Biochemist: What surface does this minibinder cover on its target, a zinc-ribbon domain-containing protein from Sulfolobaceae?

The target sequence is: MQKTYTGRYVNIPLLAQEINNLFLSEGWESQVMQLTTPMMMQPGMPQYYDYEIRAMKKGHFHHVENVIVRLRGYPNEFSIIVEEEHIGPLGRELINHRLFGTIDKQITDGMYDMPLPMQQQPMPTPQQPMSQPMAQTAGIRCSQCGYQNPPGAKFCLNCGTKLF

The 88-residue starting binder is: QRRYRYYARAYIYYYNDRYALFRIFIYDRYNNYVSGAKVKLYANGRPYRGFSYYFDRDFEDHLDDILEAIRDYLRRKYGMDVDFYYRQ

Modelled complex:
């Protein structure tokens, strides 16, 4: 099973940590390994990531289930890949409802998006001293802190004041 | 002690001497995802409005206090009585 994500700039290390924590919260033994690859010296290339999350749980009658998840690619184009050969019924439930349910929703909700590409974005010019980059004109500026919020935000992302 | 209906994992996403950014993932006690929050805390605060917390440059030394302030904020603004599990 595999899903590829594009159209965002995602914090891959944080995503790897939360995937691992979902397995831990379900009572699995789980660990994250960053697989080292030689650095590609190409100008303008974002950081390449290759994480392996190995999860294990004892099932019924001392059977052991294994789930191996690969998280690899670039912040703007990456894949979540599940190795099919090791998956038992408990692992399949987690993959369907947590990995491709919960994590997928969190990704599409922007929870892993790099805010103001802090590592690669120059200091904001006079237009955005303390706000997110303006992507849309329909958002609400917070009356308490002045932060420009995206459309649909019920509460200010910067200070938590109710917007509507 | 009161039993919490929710728990959260908080990640320090970025910080400098002016502010800190958090990502907070909120789950119910059955591990269903309830909501996420993006929280920005200012070092010098905003004394009159909204959620504020004052901290020095080394805010890691104040992390427990910061998480408690976020817990109080979530309870007041959203009615969520949340237990935190800190993650780095």
């Amino acid at each position: 099973m595999q899903k590829t994500y594009t159209g965002r700039y995602v914090n891959i290390p944080l995503l790897a940590q939360e995937i691992n924590n979902l397995f831990l919260s379900e009572g699995w033994e789980s660990q994250v390994m960053q697989l080292t690859t030689p650095m590609m010296m190409q100008p303008g290339m974002p950081q390449y990531y290759d994480y392996e999350i190995r999860a294990m749980k004892k099932g019924h009658f001392h059977h052991v289930e294994n789930v191996i998840v690969r998280l690899r690619g670039y912040p703007n184009e990456f894949s979540i890949i599940v190795e099919e050969e090791h998956i038992g019924p408990l692992g399949r439930e987690l993959i369907n409802h947590r990995l491709f349910g919960t994590i997928d929703k969190q990704i599409t909700d922007g929870m892993y998006d790099m805010p103001l590409p802090m590592q690669q974005q120059p200091m904001p010019t006079p237009q955005q001293p303390m706000s997110q980059p303006m992507a849309q004109t329909a958002g609400i500026r917070c009356s308490q802190c002045g932060y420009q919020n995206p459309p649909g935000a019920k509460f200010c992302l910067n200070c938590g004041t109710k917007l509507f | 002690q009161r039993r919490y209906r929710y728990y959260a994992r908080a990640y320090i996403y970025y910080y400098n001497d002016r502010y800190a950014l958090f990502r907070i993932f909120i789950y119910d006690r059955y591990n269903n995802y309830v909501s996420g929050a993006k929280v920005k805390l200012y070092a010098n605060g905003r004394p009159y409005r909204g959620f504020s917390y004052y901290f020095d440059r080394d805010f890691e030394d104040h992390l427990d206090d910061i998480l408690e302030a976020i817990r109080d904020y979530l309870r007041r603004k959203y009615g969520m009585d949340v237990d935190f599990y800190y993650r780095q």

Structural biologist: It covers a mostly helical patch, including the target's Leu14, Glu18, Asn21, Arg98 and Gln106, along with the loop around Met111 and Tyr112. The binder meets it with strands and a connecting loop. All structures and binding effects here are computed rather than measured, however believable they seem.

Biochemist: With the starting binder as the parent, what does R9E/Y13F/L21Y/F25L do?

Structural biologist: It is predicted to destabilize the complex greatly, leaving no reliable binding pose. In the parent, Arg9 forms a salt bridge with target Glu18, so a glutamate there would probably be repelled. Y13F removes a hydroxyl that can hydrogen-bond to the target backbone at Asp113 and Met114, and F25L shrinks a side chain resting against target Met111 and Tyr112. Binder Leu21 only grazes target Pro115. The effects cannot be separated.

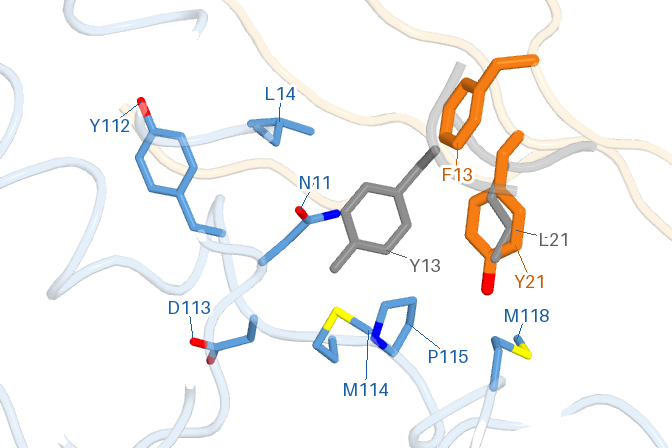
Y13F and L21Y laid onto the parent's pose near target Asp113, Met114 and Pro115, with old side chains gray, new ones orange and target residues blue. Only one of the repeated predictions is pictured each time, with dashes for its possible hydrogen bonds; a bond that most other predictions lack is treated as absent in the text.

Biochemist: What about R9W/Y33E/G36L/K38F?

Structural biologist: Severe destabilization is predicted, and the binder cannot be placed with confidence. Tryptophan cannot reproduce Arg9's salt bridge. The parent's Tyr33 lies against target Thr102, Lys105 and Gln106, while its Lys38 hydrogen-bonds to the backbone of target Gly110. Glutamate gives up that ring and phenylalanine that donor. G36L also adds bulk beside target Met111, so any of the four might contribute.

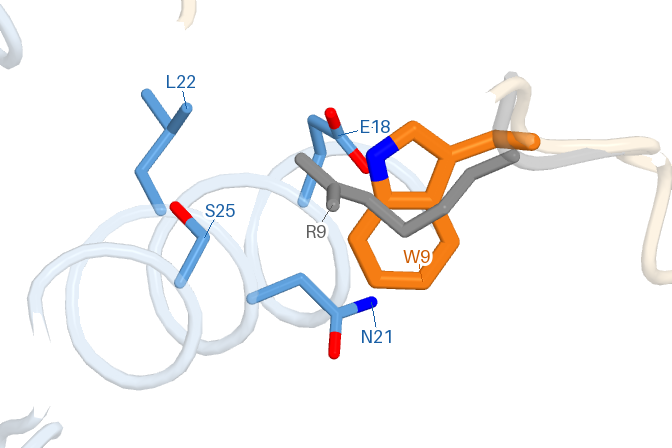
R9W laid onto the parent's pose, beside target Glu18, Asn21, Leu22 and Ser25.

Biochemist: How does R9E/F25I fare?

Structural biologist: This pair is predicted to destabilize the complex sharply, with no dependable pose. The parent's Arg9 and Phe25, on the first and second strands, both touch target Glu18. Reversing the charge of one while trading the other's flat ring for a branched chain plausibly harms both attraction and fit.

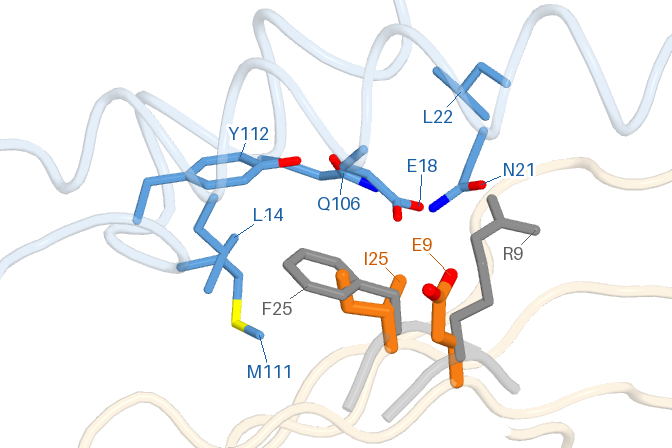
F25I and R9E on the parent's pose, with target Glu18, Gln106, Met111 and Tyr112.

Biochemist: And Y27R/Y33W/K38R/R87Y?

Structural biologist: The prediction is a far less stable complex, too uncertain for new contacts to be read. The parent's Tyr27, on the second strand, hydrogen-bonds to target Glu18 and Gln106 and leans on Leu22. A flexible arginine may not hold that bridge. Still, the swaps at binder 33 and 38 also enlarge contact residues, whereas binder Arg87 only brushes target Asn21.

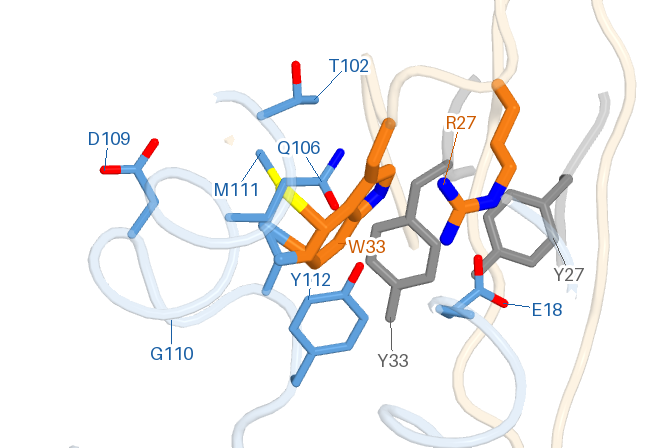
Y33W and Y27R with target Glu18, Thr102, Gln106 and Met111.

Biochemist: What comes of F25L/Y30F/A37G/Y78L?

Structural biologist: These swaps are predicted to destabilize the complex heavily, and no trustworthy pose emerges. The binder loses the Phe25 ring that fits among target Glu18, Gln106, Met111 and Tyr112, and glycine at 37 could loosen its third strand. Binder Tyr30 bonds to target Arg98 through its own backbone, which phenylalanine retains, and Tyr78 on the binder's helix hardly reaches target Gly160.

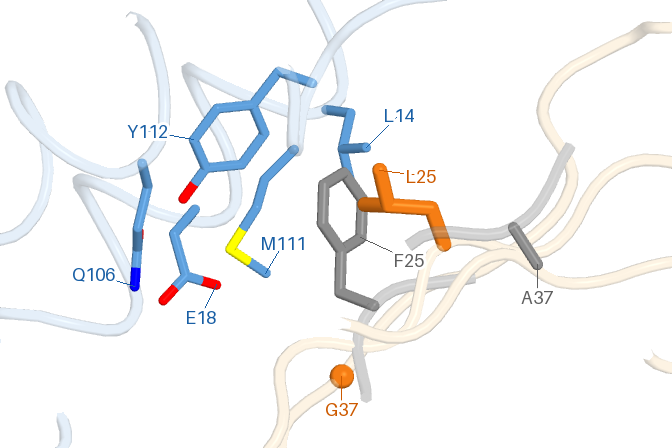
F25L and A37G with target Leu14, Glu18, Gln106, Met111 and Tyr112.

Biochemist: What is the effect of Y30F/R46Y?

Structural biologist: Predicted stability is essentially unchanged, so the parent stays. The pose shifts, but binder Phe30 keeps the backbone hydrogen bond to target Arg98, which needs no hydroxyl. That makes Y30F an unlikely culprit in the previous design. Binder loop position 46 has no lasting target contact before or after.

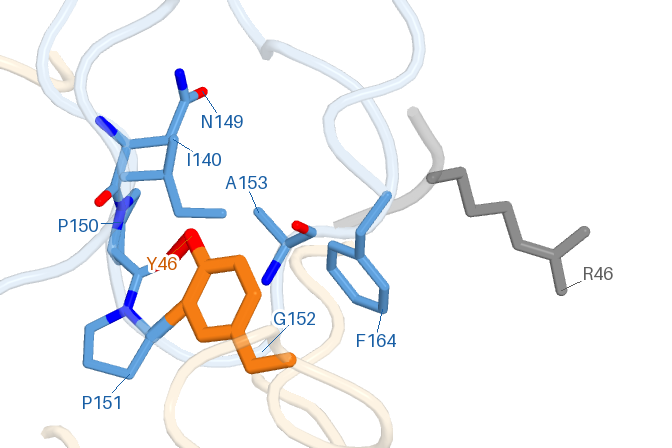
R46Y, with the parent laid onto the new pose, near target Asn149, Pro150 and Pro151.

Biochemist: And L21I/K40E?

Structural biologist: The modelled complex is about as stable as before, and neither swap is kept. Binder position 21 loses its faint touch on target Pro115, while a shift in pose brings binder Tyr13 against target Met118. Position 40, on the binder's third strand, holds no steady contact with either charge, which may be why reversal is tolerated.

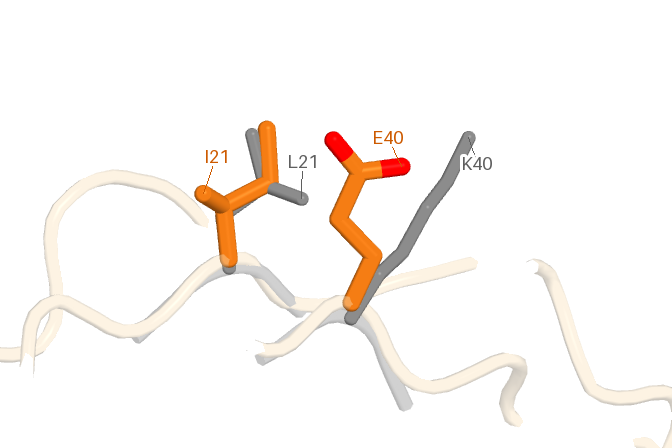
K40E and L21I, with the parent laid onto the new pose and no target residue close enough to draw.

Biochemist: Where does N31G/A37F/K40D/R49S land?

Structural biologist: It comes out level with the parent in predicted stability and is not carried forward. Binder Asn31 hydrogen-bonds to target Glu26 and the backbone of Ser25, whereas glycine, in a shifted pose, merely skims target Glu26 and Arg98. Those loop bonds therefore look dispensable here. Binder Phe37 grazes target Met111 as alanine did, and positions 40 and 49 remain unengaged.

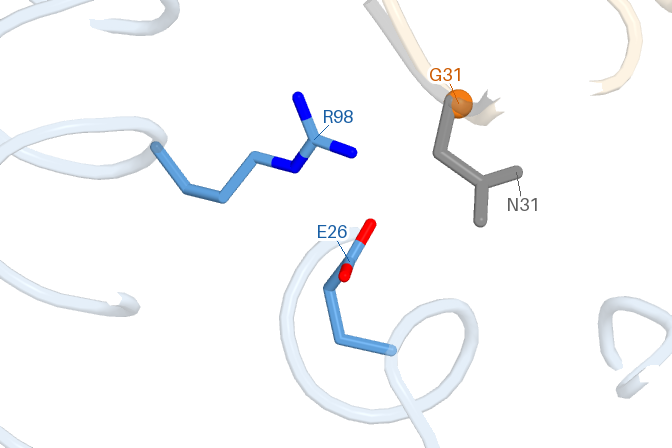
N31G near target Glu26 and Arg98, with the parent laid onto the new pose.

Biochemist: What happens with R9K/Y11I/Y27A/K77R?

Structural biologist: A large destabilization is predicted, without a credible pose. The parent's Tyr11, on the first strand, lies over target Leu14, Gln17 and Glu18 and hydrogen-bonds to Glu18 and Asn21. Replacing both it and Tyr27 strips hydroxyls and rings from around target Glu18, a likely cause. Lysine at binder 9 preserves the charge with less reach, and position 77 has no steady contact in the parent.

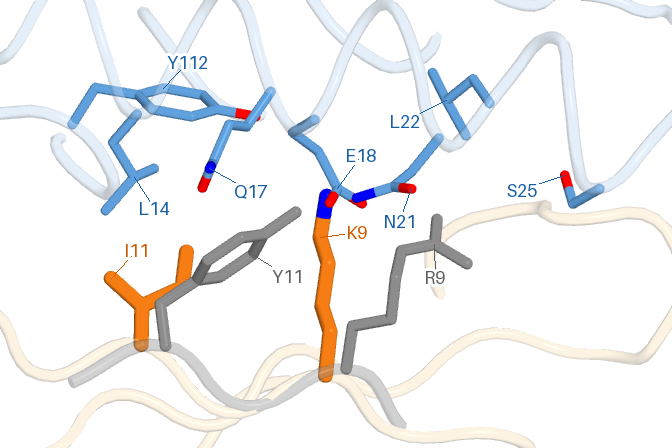
Y11I and R9K on the parent's pose, with target Leu14, Gln17, Glu18 and Asn21.

Biochemist: How about F25L/Y78S?

Structural biologist: This design is predicted to destabilize the complex greatly, leaving the pose unresolved. Since binder Tyr78 scarcely meets the target, suspicion falls on losing the Phe25 ring, especially as the earlier designs lacking it fare similarly. That remains an inference, because serine at 78 could also disturb the binder's helix.

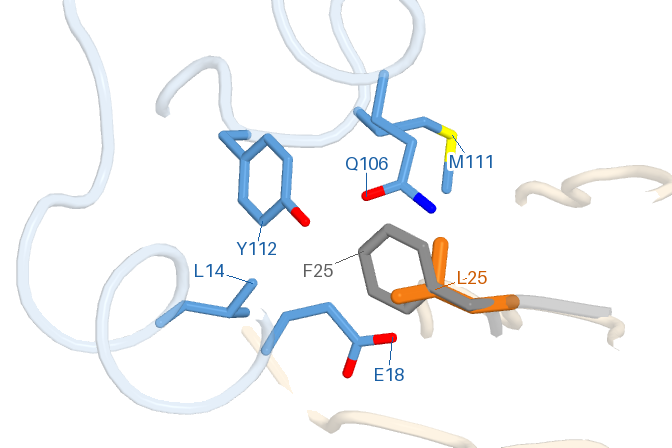
F25L on the parent's pose, among target Leu14, Glu18, Gln106, Met111 and Tyr112.

Biochemist: What does Y11P/R23Y give?

Structural biologist: Predicted stability falls steeply, and no pose is convincing. Proline removes Tyr11's bonds to target Glu18 and Asn21 and, lacking an amide hydrogen, suits a strand poorly. The parent's Arg23, on the second strand, touches target Leu14 and Met111 and bonds to the backbone of Met111 and Asp113. Whether tyrosine could serve there is obscured by the proline.

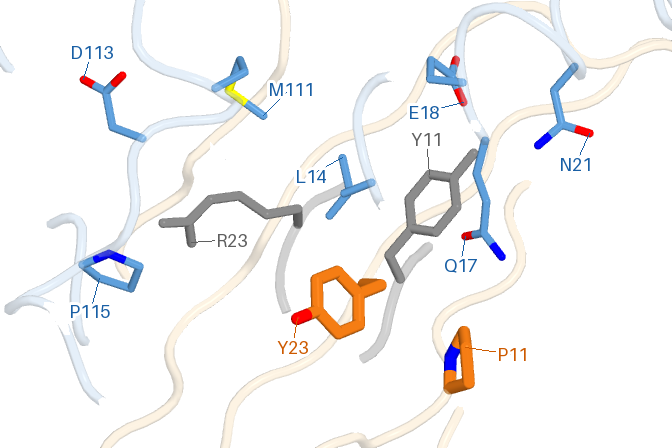
R23Y and Y11P on the parent's pose, with target Leu14, Glu18, Met111 and Asp113.

Biochemist: And Y14K/Y19H/F51L/Y73A?

Structural biologist: It is predicted to destabilize the complex, though less drastically. None of these binder positions holds a steady target contact, before or after. Yet the pose moves, and binder Tyr13 loses its contact with target Asn11 and Leu14 and its bond to the Asp113 backbone. The replaced aromatics may help support the binder's shape.

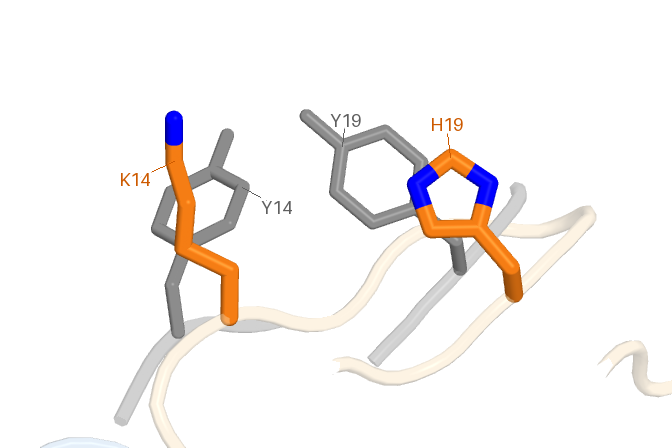
Y14K and Y19H, with the parent laid onto the new pose and no target residue near enough to show.

Biochemist: How does S35A/A37L/N44D/Y73E fare?

Structural biologist: It is predicted to stabilize the complex and becomes the parent, with all four swaps carried forward. The contacts do not explain the gain. Binder Leu37 only brushes target Met111, as alanine did, and the other three positions stay unengaged. The pose shifts, and binder Tyr11 even loses contact with target Gln17.

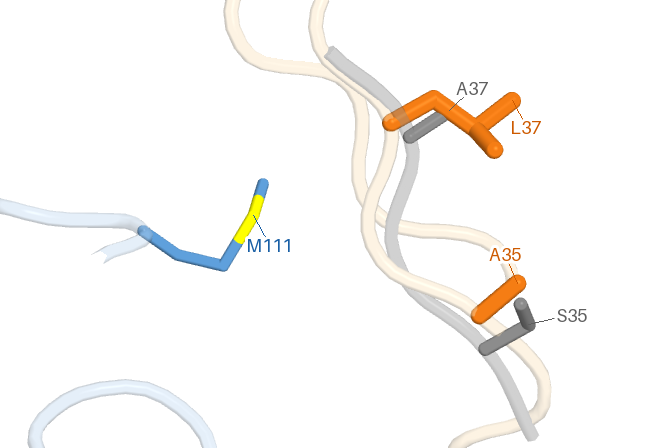
A37L and S35A near target Met111, with the earlier binder laid onto the new pose.

Biochemist: On that parent, what does R23P/D72E do?

Structural biologist: It leaves predicted stability about the same and is not kept. Binder Pro23 touches target Leu14, giving up arginine's contact with Met111 and its backbone bonds, while helix position 72 stays unengaged. As the pose shifts, binder Tyr11 regains target Gln17, Lys38 gains a bond to target Gly110, and Tyr78 leaves target Phe155. Arginine's bonds thus seem optional, although these gains might offset their loss.

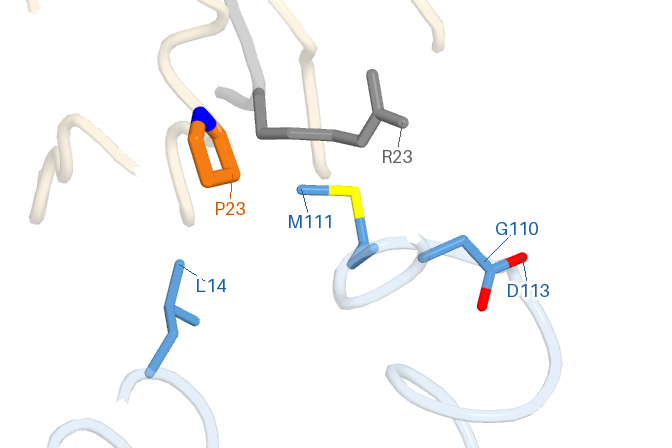
R23P with target Leu14, Gly110, Met111 and Asp113.

Biochemist: What about I12T/R23L?

Structural biologist: The pair is predicted to stabilize the complex, making this design the parent. Binder Leu23 trades arginine's hydrogen bonds for a seat against target Leu14, Met111 and Tyr112, a largely nonpolar cluster that plausibly suits leucine. Binder Thr12 loses isoleucine's faint contacts around target Leu157. The pose shifts too, with binder Lys38 bonding to target Gly110 and Tyr78 leaving target Phe155.

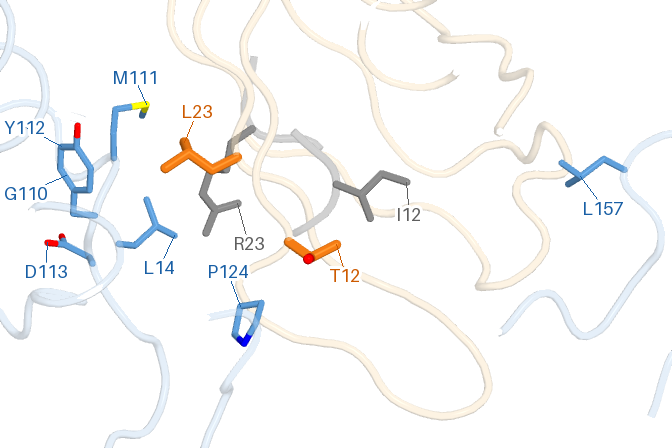
R23L and I12T with target Leu14, Met111, Tyr112 and Leu157.

Biochemist: And T12I/M80I?

Structural biologist: No appreciable change in stability is predicted, so the parent stands. The restored binder Ile12 rests against target Leu157 in a shifted pose, and loop position 80 has no steady contact either way. Since undoing I12T makes little difference, Leu23 probably explains the preceding gain, unless M80I masks an effect.

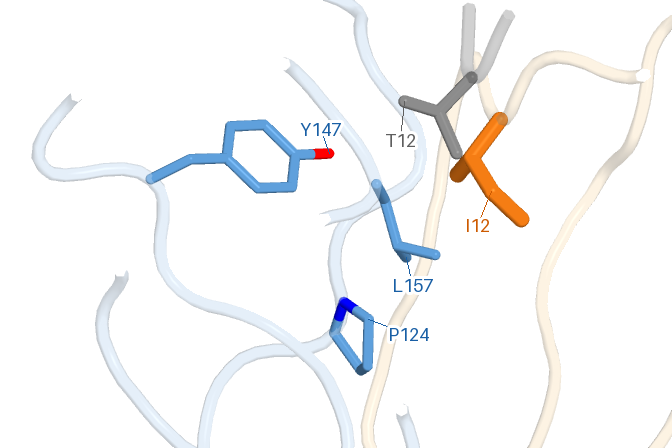
T12I with target Pro124, Tyr147 and Leu157.

Biochemist: Which design is best overall?

Structural biologist: The one carrying I12T/R23L/S35A/A37L/N44D/Y73E, predicted to form a far more stable complex than the starting binder. Its interface is confidently modelled and also includes a salt bridge from binder Asp17 to target Lys154.

Its sequence is: QRRYRYYARAYTYYYNDRYALFLIFIYDRYNNYVAGLKVKLYADGRPYRGFSYYFDRDFEDHLDDILEAIRDELRRKYGMDVDFYYRQ

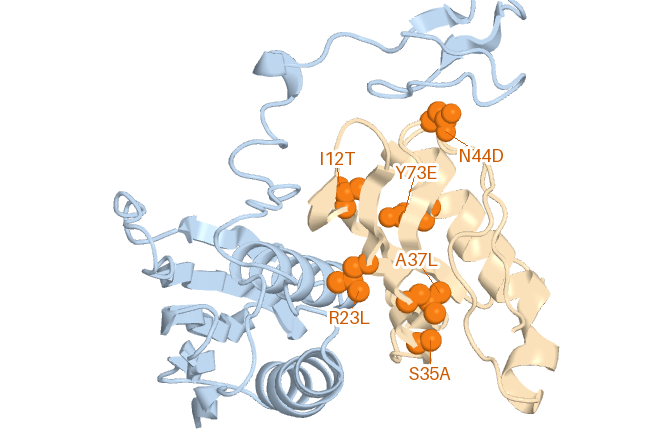
The whole final complex, with the target pale blue, the binder pale orange and side chains that differ from the start as orange spheres.

Biochemist: So what does this target want from a binder?

Structural biologist: The predictions favor surrounding target Glu18 with a positive arginine at binder position 9 and hydrogen-bonding tyrosines at 11 and 27. Against target Met111 and Tyr112, they favor a phenylalanine ring at binder 25 and a nonpolar leucine at 23. Binder Tyr33 adds a ring against the target helix at Thr102, and binder Lys38 supplies a donor for the target's Gly110 backbone. Binder positions 30, 31 and 40 appear more forgiving.

The predictions argue against an acid at binder 9, aliphatic replacements at 25, losing the tyrosines at 11 and 27, or replacing several aromatics outside the interface at once. Those swaps all come in combinations, so the case for preserving the whole cluster is firmer than the case for any single residue.